The starting design is a 92-residue helical minibinder set against a DsrE family protein from Bacillales. Its first two helices make most of the contact, and the third reaches one of the target's loops. Nothing here is measured experimentally: structures and binding effects alike are computational predictions.

Target sequence: MKKVAIIIHASENEMGRALHGLLYAQELHDAKHDVKLYFDGMGTVWVKLFEDPSHMLNPLYKAVKATGVIAGICQSCASSFGVTEEVVSSGITPLAESEGHLSLEKLIAADYQIMIL

Starting design: GGPGTPTPEFVENVEYVARQLAQSKRYTEMIIDYLEERLPINRRERIRAAAELRRSGTAAAARRLARIERMMALGRVMLAILYRGRKRLAAQ

The two are predicted to dock like this:
């Protein structure tokens, strides 16, 4: 069993990178690894996009979300990109662990391998 | 094209994504089932958006209709590729 944190930074125009964040999270979860998926930076917009039922990747996103691997979203970044309402309605935990942002140190200290997309 | 037509770049992104999903029976079936379920919903939403544009004539109503039309066009691109992928996977 490995410990992997996947942090999505992909911009709105980088759908392929965001897709692979979902695919890797699902694959690693299915293989019984300890997986945490985060949305950070510009990638926080993907919560708004994926939660929209009209988005073509919504069902893949919902499948990944149902596994419980989505561990949080950077609160400061979500606010900066104007998706705070979508974060609230999604139920994803907003994180302000380090100066308003999610904490990378917390993940490293817990022995997570870090993958940024 | 026009305002309801996705850009070539977005079409290419969706085609790439669709080809990646089409390698998997699991994801192909998941996305096909979902998009087919959405077809009548998207059709009704487009009809309502078109009617609202006729009533209001606003730029905002025009942008909403265009966005729905672009998403429907991208959905058709996705489905076309996934249908072919499903057929290939069934022949293996």
């Amino acid at each position: 069993m490995k410990k992997v944190a996947i942090i999505i930074h992909a911009s709105e125009n980088e759908m392929g990178r965001a897709l692979h964040g979902l695919l890797y999270a699902q694959e690693l979860h299915d293989a019984k690894h300890d997986v945490k998926l985060y949305f950070d930076g510009m990638g926080t917009v993907w919560v708004k996009l994926f939660e929209d039922p009209s988005h073509m990747l919504n069902p893949l996103y919902k499948a990944v979300k149902a596994t419980g691997v989505i561990a949080g979203i950077c609160q400061s970044c979500a606010s900066s990109f104007g998706v705070t309402e979508e974060v609230v309605s999604s139920g994803i935990t907003p994180l302000a662990e380090s100066e308003g942002h999610l904490s990378l140190e917390k993940l490293i200290a817990a022995d997570y391998q870090i993958m940024i997309l | 094209g026009g305002p309801g037509t996705p850009t070539p770049e977005f079409v290419e992104n969706v085609e790439y994504v669709a080809r990646q999903l089409a390698q998997s029976k699991r994801y192909t079936e998941m996305i096909i089932d979902y998009l087919e379920e959405r077809l009548p919903i998207n059709r009704r939403e487009r009809i309502r958006a078109a009617a609202e544009l006729r009533r209001s004539g606003t730029a905002a109503a025009a942008r909403r209709l265009a966005r729905i039309e672009r998403m429907m066009a991208l959905g058709r691109v996705m489905l076309a590729i996934l249908y072919r992928g499903r057929k290939r996977l069934a022949a293996q």

The binder's first helix lies along the target's Met15, Gly16, Leu19 and His20. The second covers the target's Leu23, Pro59 and Leu60, forms a salt bridge with its Asp30 and follows its loop from Pro53 to Leu57. Below, residues belong to the binder unless assigned to the target, and each variant is built on the working design, the best so far.

The first variant is I31Q+I47A+R84E. Ile31 rests on the target's Pro59, while the other two positions make no lasting contact. Predicted binding strength is lower than for the starting design, which stays in place. Gln31 hydrogen-bonds to the backbone of the target's Met56, but Tyr34 lets go of the target's Asn58. The new polar contact may be poor compensation for nonpolar packing against a proline ring.

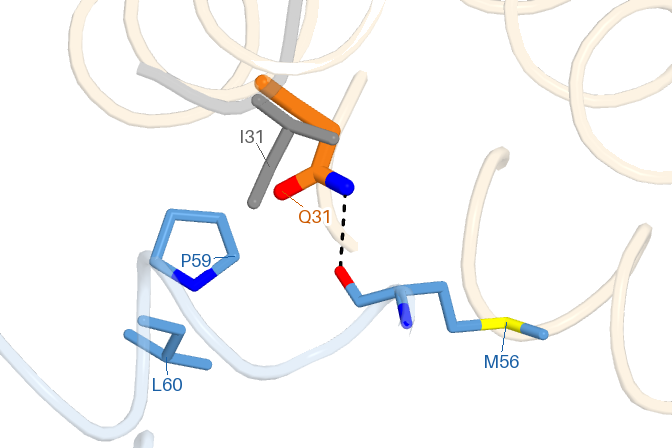
I31Q beside the target's Met56, Pro59 and Leu60, with the old side chain gray, the new one orange and target residues blue. These views use one predicted model apiece and draw its polar contacts as dashes; the description keeps to bonds found in a majority of the models.

V17W+R26I+Y34R replaces Val17, which sits against the target's Met15, Leu19 and Leu57; Arg26, which pairs with its Asp30; and Tyr34, which hydrogen-bonds to its Asn58 and Pro53 backbone. Carrying these swaps, the binder is greatly impaired in predicted binding. No reliable pose emerges, so crowding by tryptophan and loss of the salt bridge are only possible causes.

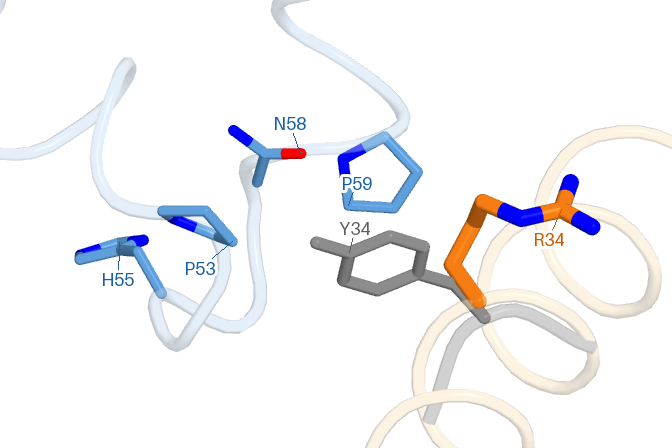
Y34R, overlaid on the earlier pose, near the target's Pro53, His55, Asn58 and Pro59.

In N13D+L35F+R67K, Asn13 grazes the target's Asn13, Leu35 touches its Met56, and Arg67 has no steady partner. Computationally, this variant binds favorably, and it becomes the working design. Phe35 spreads across the target's Ser54, His55, Met56 and Pro59. Broader coverage of the loop may help, though the three swaps cannot be separated.

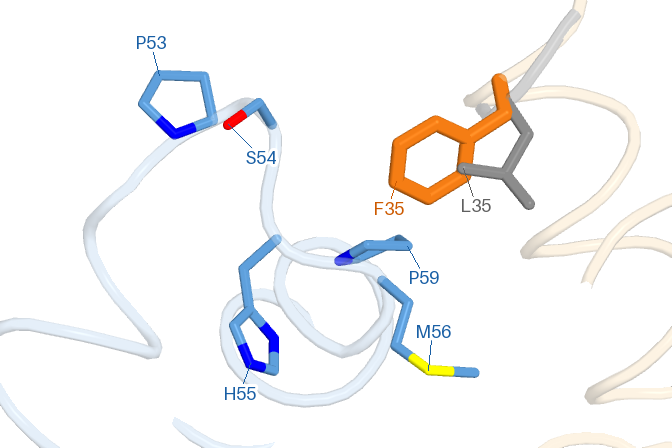
L35F with the target's Pro53, Ser54, His55, Met56 and Pro59.

K25R+Y34H changes Lys25, which has no regular contact, and the loop-binding Tyr34. The modelled complex binds about as tightly as the working design, which is retained. His34 keeps the hydrogen bond to the target's Pro53 backbone and the contact with its Pro59, but not the bond to its Asn58. A smaller ring that donates a hydrogen bond apparently suffices.

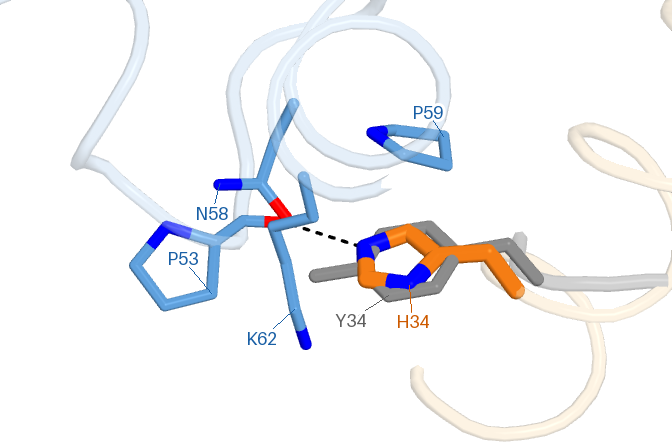
Y34H with the target's Pro53, Asn58 and Pro59.

V17F+R26H+I31T+Y34W alters the nonpolar contact at Val17, the Arg26 salt bridge, the loop contacts of Tyr34, and Ile31, now only brushing the target's Met56 and Pro59. In brief, the prediction is much worse. The variant finds no dependable placement. Larger rings may not fit, and histidine lacks arginine's reach and steady charge.

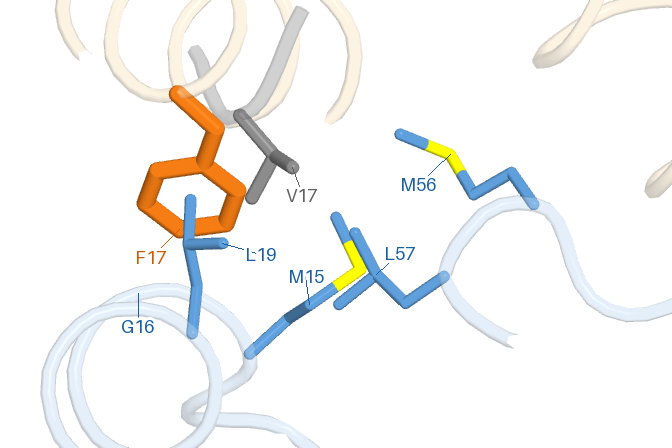
V17F among the target's Met15, Leu19, Met56 and Leu57.

D13R+R26Q+I31V+F35P changes Asp13, lightly touching the target's Asn13 and Met15, along with the salt-bridging Arg26 and the loop-facing Ile31 and Phe35. Predicted binding strength is far below the working design's. The pose is uncertain, but glutamine cannot form a salt bridge, and proline could distort the second helix where it meets the loop.

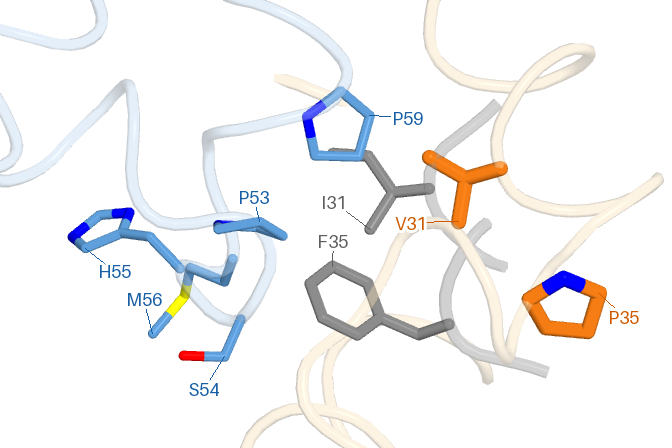
F35P+I31V beside the target's Pro53, Ser54, His55, Met56 and Pro59.

V17G+A18S+R26M+M78F revisits Val17 and Arg26 and adds Ala18 and Met78, which respectively skim and lean on the target's Met56. With these swaps, computed binding is severely impaired. No trustworthy complex is available to inspect. Glycine removes a nonpolar side chain and tends to loosen helices, while methionine offers the target's Asp30 no charge.

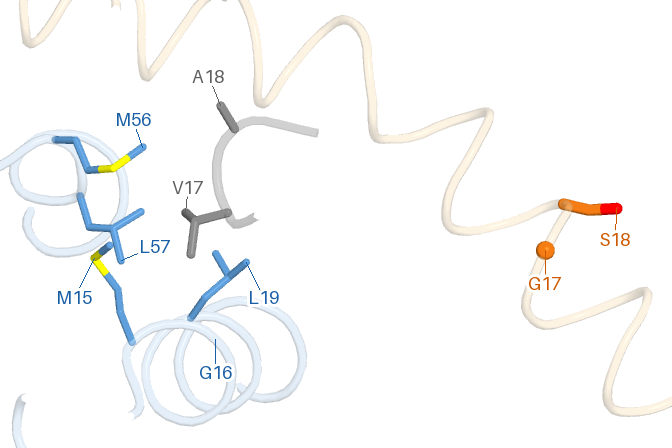
V17G+A18S, overlaid on the earlier pose, near the target's Met15, Leu19, Met56 and Leu57.

V17S+Y34T puts small hydroxyl-bearing residues in place of Val17, on the target's nonpolar patch, and Tyr34, on its loop. Computationally, the variant binds very unfavorably and has no well-defined pose. Since Arg26 is intact, the salt-bridging residue alone seems insufficient. Serine is probably too polar for the patch, or threonine too short to reach the loop.

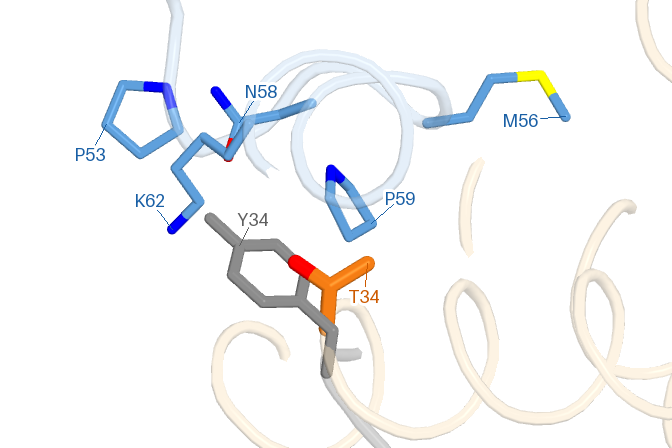
Y34T, overlaid on the earlier pose, near the target's Pro53, Asn58 and Pro59.

D13Y+Y16F+Y27L+F35Y changes the lightly engaged Asp13, Tyr16 over the target's Gly16, Tyr27 against its Leu23 and Leu60, and Phe35 on its loop. The complex is predicted to bind far less tightly. Several of these swaps look conservative, and without a credible pose the contacts cannot say which matters.

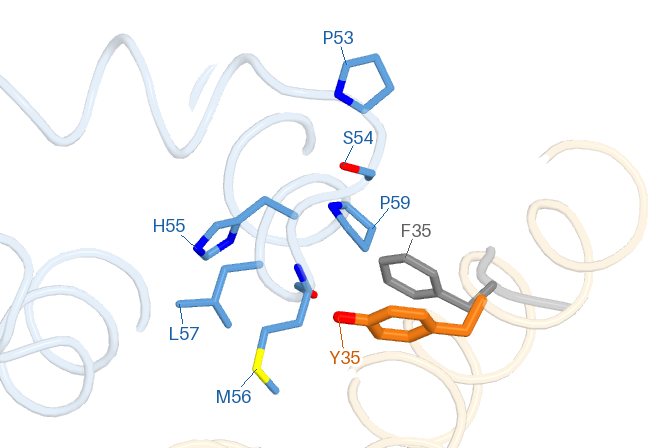
F35Y, overlaid on the earlier pose, near the target's Ser54, His55, Met56 and Pro59.

Y34H+F35L+M71Q+K87A changes the loop-binding pair Tyr34 and Phe35, Met71 against the target's Ser54, and Lys87, which makes no steady contact. In a word, the prediction is better, and this becomes the working design. His34 hydrogen-bonds to the backbone of the target's Pro53 and His55 and rests on its Met56 and Pro59, while Leu35 keeps only to that methionine. Because Y34H was neutral in an earlier combination, its smaller neighbor may now let it settle more closely. Phe35 is evidently dispensable.

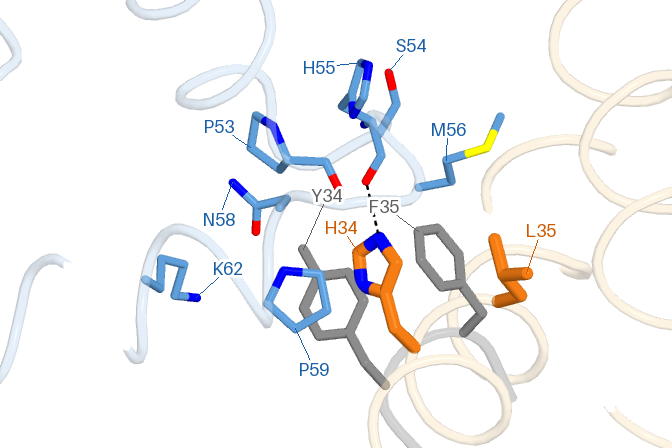
Y34H+F35L along the target's loop, with its Pro53, His55, Met56 and Pro59.

F10Q+K25R involves Phe10, which just reaches the target's Glu12, and the uninvolved Lys25. Predicted binding strength is higher than for the working design, and both swaps are carried forward. Neither new residue holds a contact. Gln20 gains the target's His20 as Tyr16 loses a hydrogen bond to it, which hardly explains the gain.

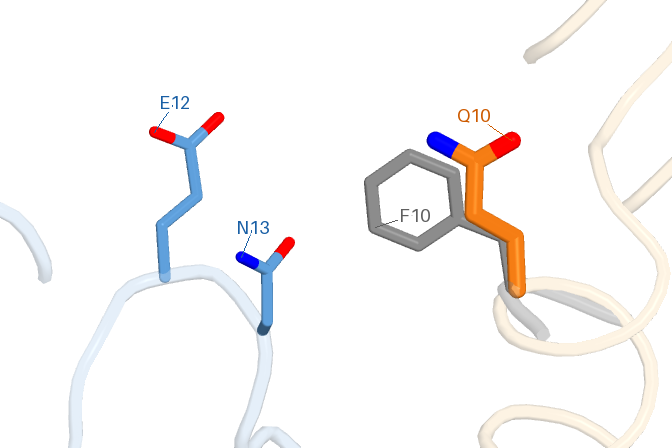
F10Q near the target's Glu12 and Asn13.

In D13E+I31F+R38M+L74E, Asp13 starts out hydrogen-bonded to the backbone of the target's Met15 and Gly16. Ile31 meets the target's Pro59, Arg38 its Ser54, and Leu74, faintly, its Met56. So altered, the binder is strongly impaired in modelled binding. Phe31 extends to the target's Leu57 and Leu60, but Glu13 loses the backbone bonds, and Val14 and Tyr16 lose contacts. Extra bulk or the longer acid may displace the first helix.

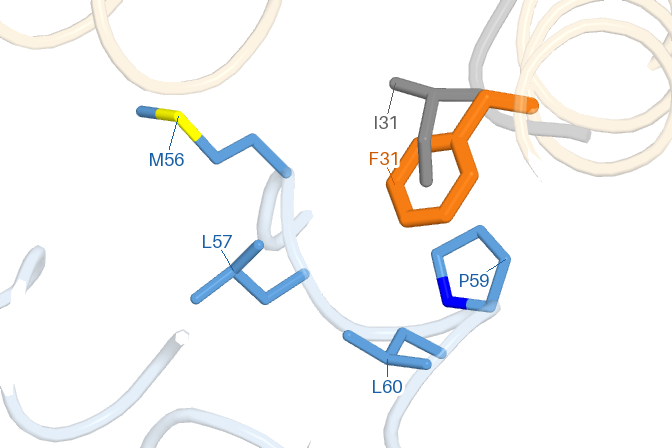
I31F with the target's Leu57, Pro59 and Leu60.

D13E+A18V+D33E+A60E pairs the same swap of the backbone-bonded Asp13 with changes at positions lacking steady contacts. Computationally, it binds much less favorably than the working design. Glu13 again misses the target's backbone, and Val14 and Tyr16 lose the same contacts. The repetition suggests that glutamate is too long here, although it is never tested alone.

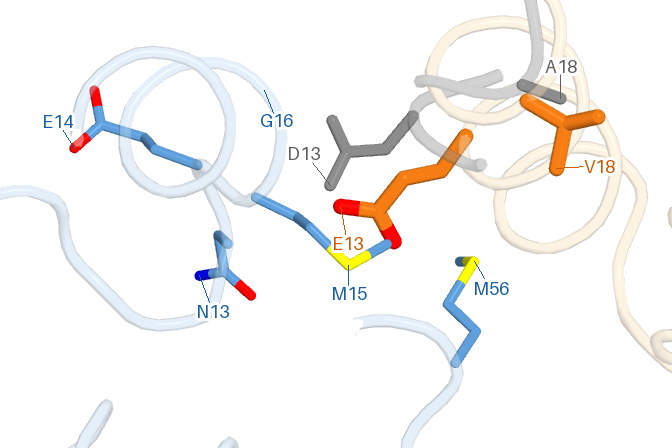
D13E+A18V near the target's Asn13, Met15, Gly16 and Met56.

Y16Q+L21I+Y27F+L74W replaces Tyr16, on the target's Gly16 and His20; Tyr27, on its Leu23 and Leu60; and Leu21 and Leu74, which graze its Leu19 and Met56 respectively. The computed complex binds much less tightly. Phe27 keeps its partners and Ile21 and Trp74 make firmer contact, but Gln16 disengages, Val17 leaves the target's Leu57 and Ile31 leaves its Pro59. Losing the ring at position 16 is one plausible cause.

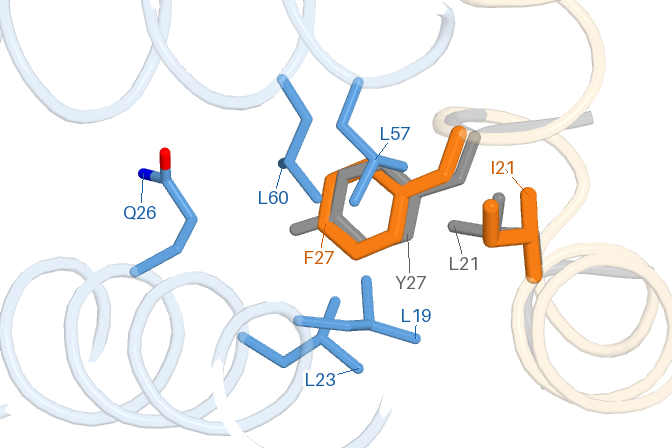
Y27F+L21I with the target's Leu19, Leu23, Leu57 and Leu60.

D13N+P40R+A87K removes the charge of the backbone-bonded Asp13 and changes the noncontacting Pro40 and Ala87. The predicted effect is, in a word, neutral, and the working design stands. Asn13 bonds instead to the backbone of the target's Asn13. A short polar side chain may matter more here than a negative charge.

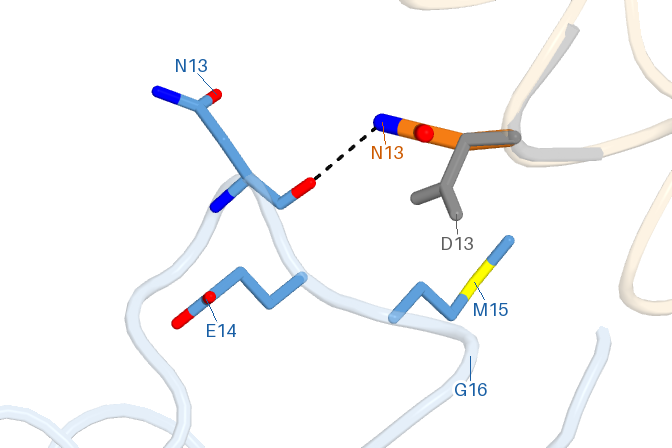
D13N with the target's Asn13, Met15 and Gly16.

R26E+H34D places acids at Arg26, the partner of the target's Asp30, and at His34, which bonds to the loop backbone. Predicted binding strength falls far below the working design's. Glu26 loses contact, and Asp34 keeps only the target's Pro59. Glutamate probably repels the target's aspartate, and a carboxylate cannot donate hydrogen bonds to backbone carbonyls.

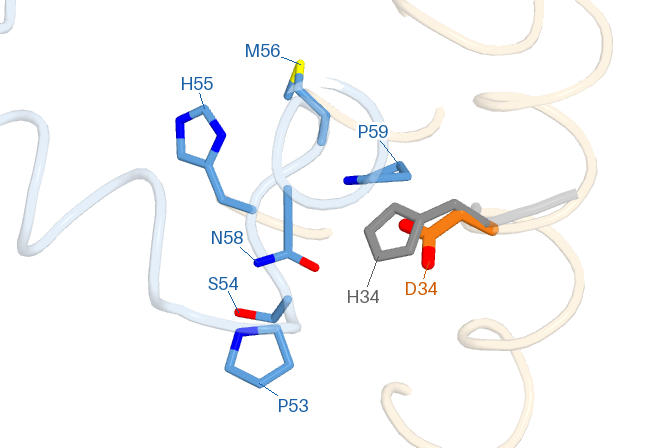
H34D with the target's Pro53, His55, Met56 and Pro59.

V14H+E15R+P40I+A73P changes Val14, against the target's Met15 and Met56, and three positions with no lasting contact. With these swaps, the binder is improved in predicted binding and becomes the working design. His14 retains both methionines. Tyr16 gains a hydrogen bond to the target's His20, Gln71 one to its Ser54, and Lys67 a salt bridge with its Asp52, while His34 loses its bond to the target's Pro53. The benefit may come from a shift in seating that no single swap can claim.

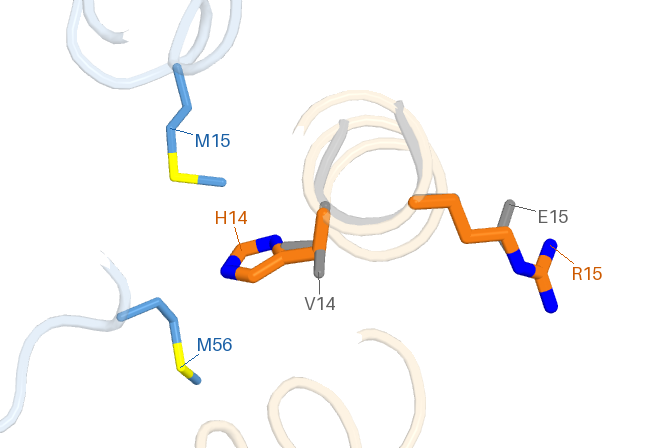
V14H+E15R near the target's Met15 and Met56.

I31S+M78I changes Ile31, on the target's Pro59, and Met78, on its Met56. Computationally, the variant compares very unfavorably with the working design. Ile78 still reaches the methionine, but Ser31 disengages and Tyr16 loses its hydrogen bond. Serine is probably too small and polar to cover the proline.

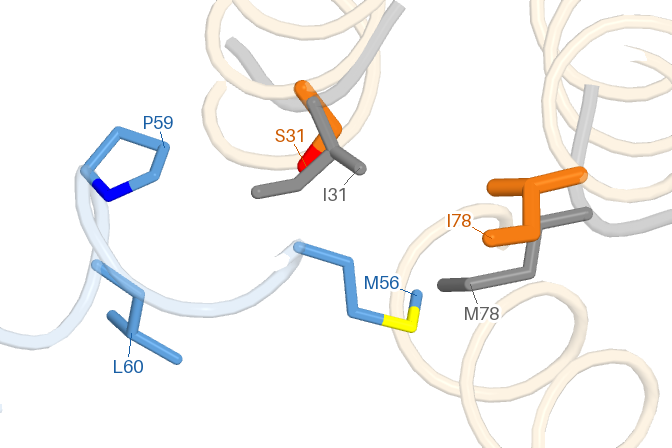
M78I+I31S with the target's Met56, Pro59 and Leu60.

R26K+L74I replaces Arg26, which lies against the target's Gln26 and pairs with its Asp30, and Leu74, in glancing contact with its Met56. The complex is predicted to bind less tightly, so the working design remains. Ile74 behaves much as leucine does, whereas Lys26 only skims the target's Asp30. Arginine's reach and broad guanidinium group seem to matter beyond its charge.

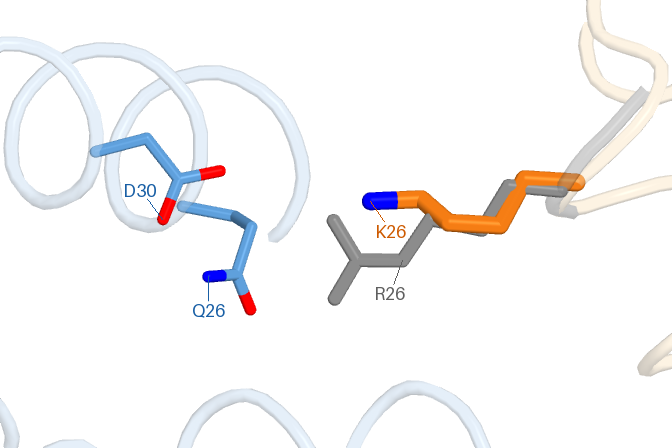
R26K with the target's Gln26 and Asp30.

The best design overall therefore carries F10Q+N13D+V14H+E15R+K25R+Y34H+P40I+R67K+M71Q+A73P+K87A. It is predicted to bind far better than the starting design, with a confidently modelled interface.

Final design: GGPGTPTPEQVEDHRYVARQLAQSRRYTEMIIDHLEERLIINRRERIRAAAELRRSGTAAAARRLAKIERQMPLGRVMLAILYRGRARLAAQ

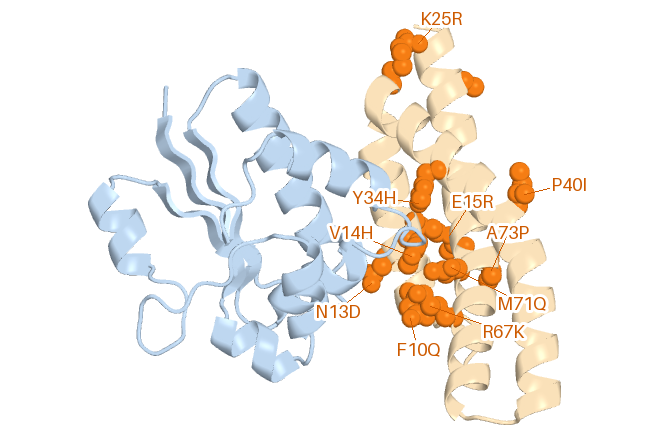
The whole final complex, with the target pale blue, the binder pale orange and side chains that differ from the start as orange spheres.

Against this target, the predictions favor a closely fitted nonpolar center: valine at position 17 for the target's Met15, Leu19 and Leu57, isoleucine at 31 for its Pro59, and Tyr27 and Met30 over its Leu60. The target's Met56 is surrounded by His14, His34, Leu35, Gln71 and Met78. Around this center, they favor arginine at 26 for the target's Asp30, histidine or tyrosine at 34 to hydrogen-bond with the loop backbone, tyrosine at 16 by the target's Gly16 and His20, and aspartate or asparagine at 13. Lys67 and Gln71 add polar contacts with the target's Asp52 and Ser54. The predictions disfavor larger, smaller or polar replacements at 17 and 31, any tested substitute for Arg26, glutamate at 13 and aspartate at 34. Because every variant combines swaps, these preferences are inferences from recurring patterns.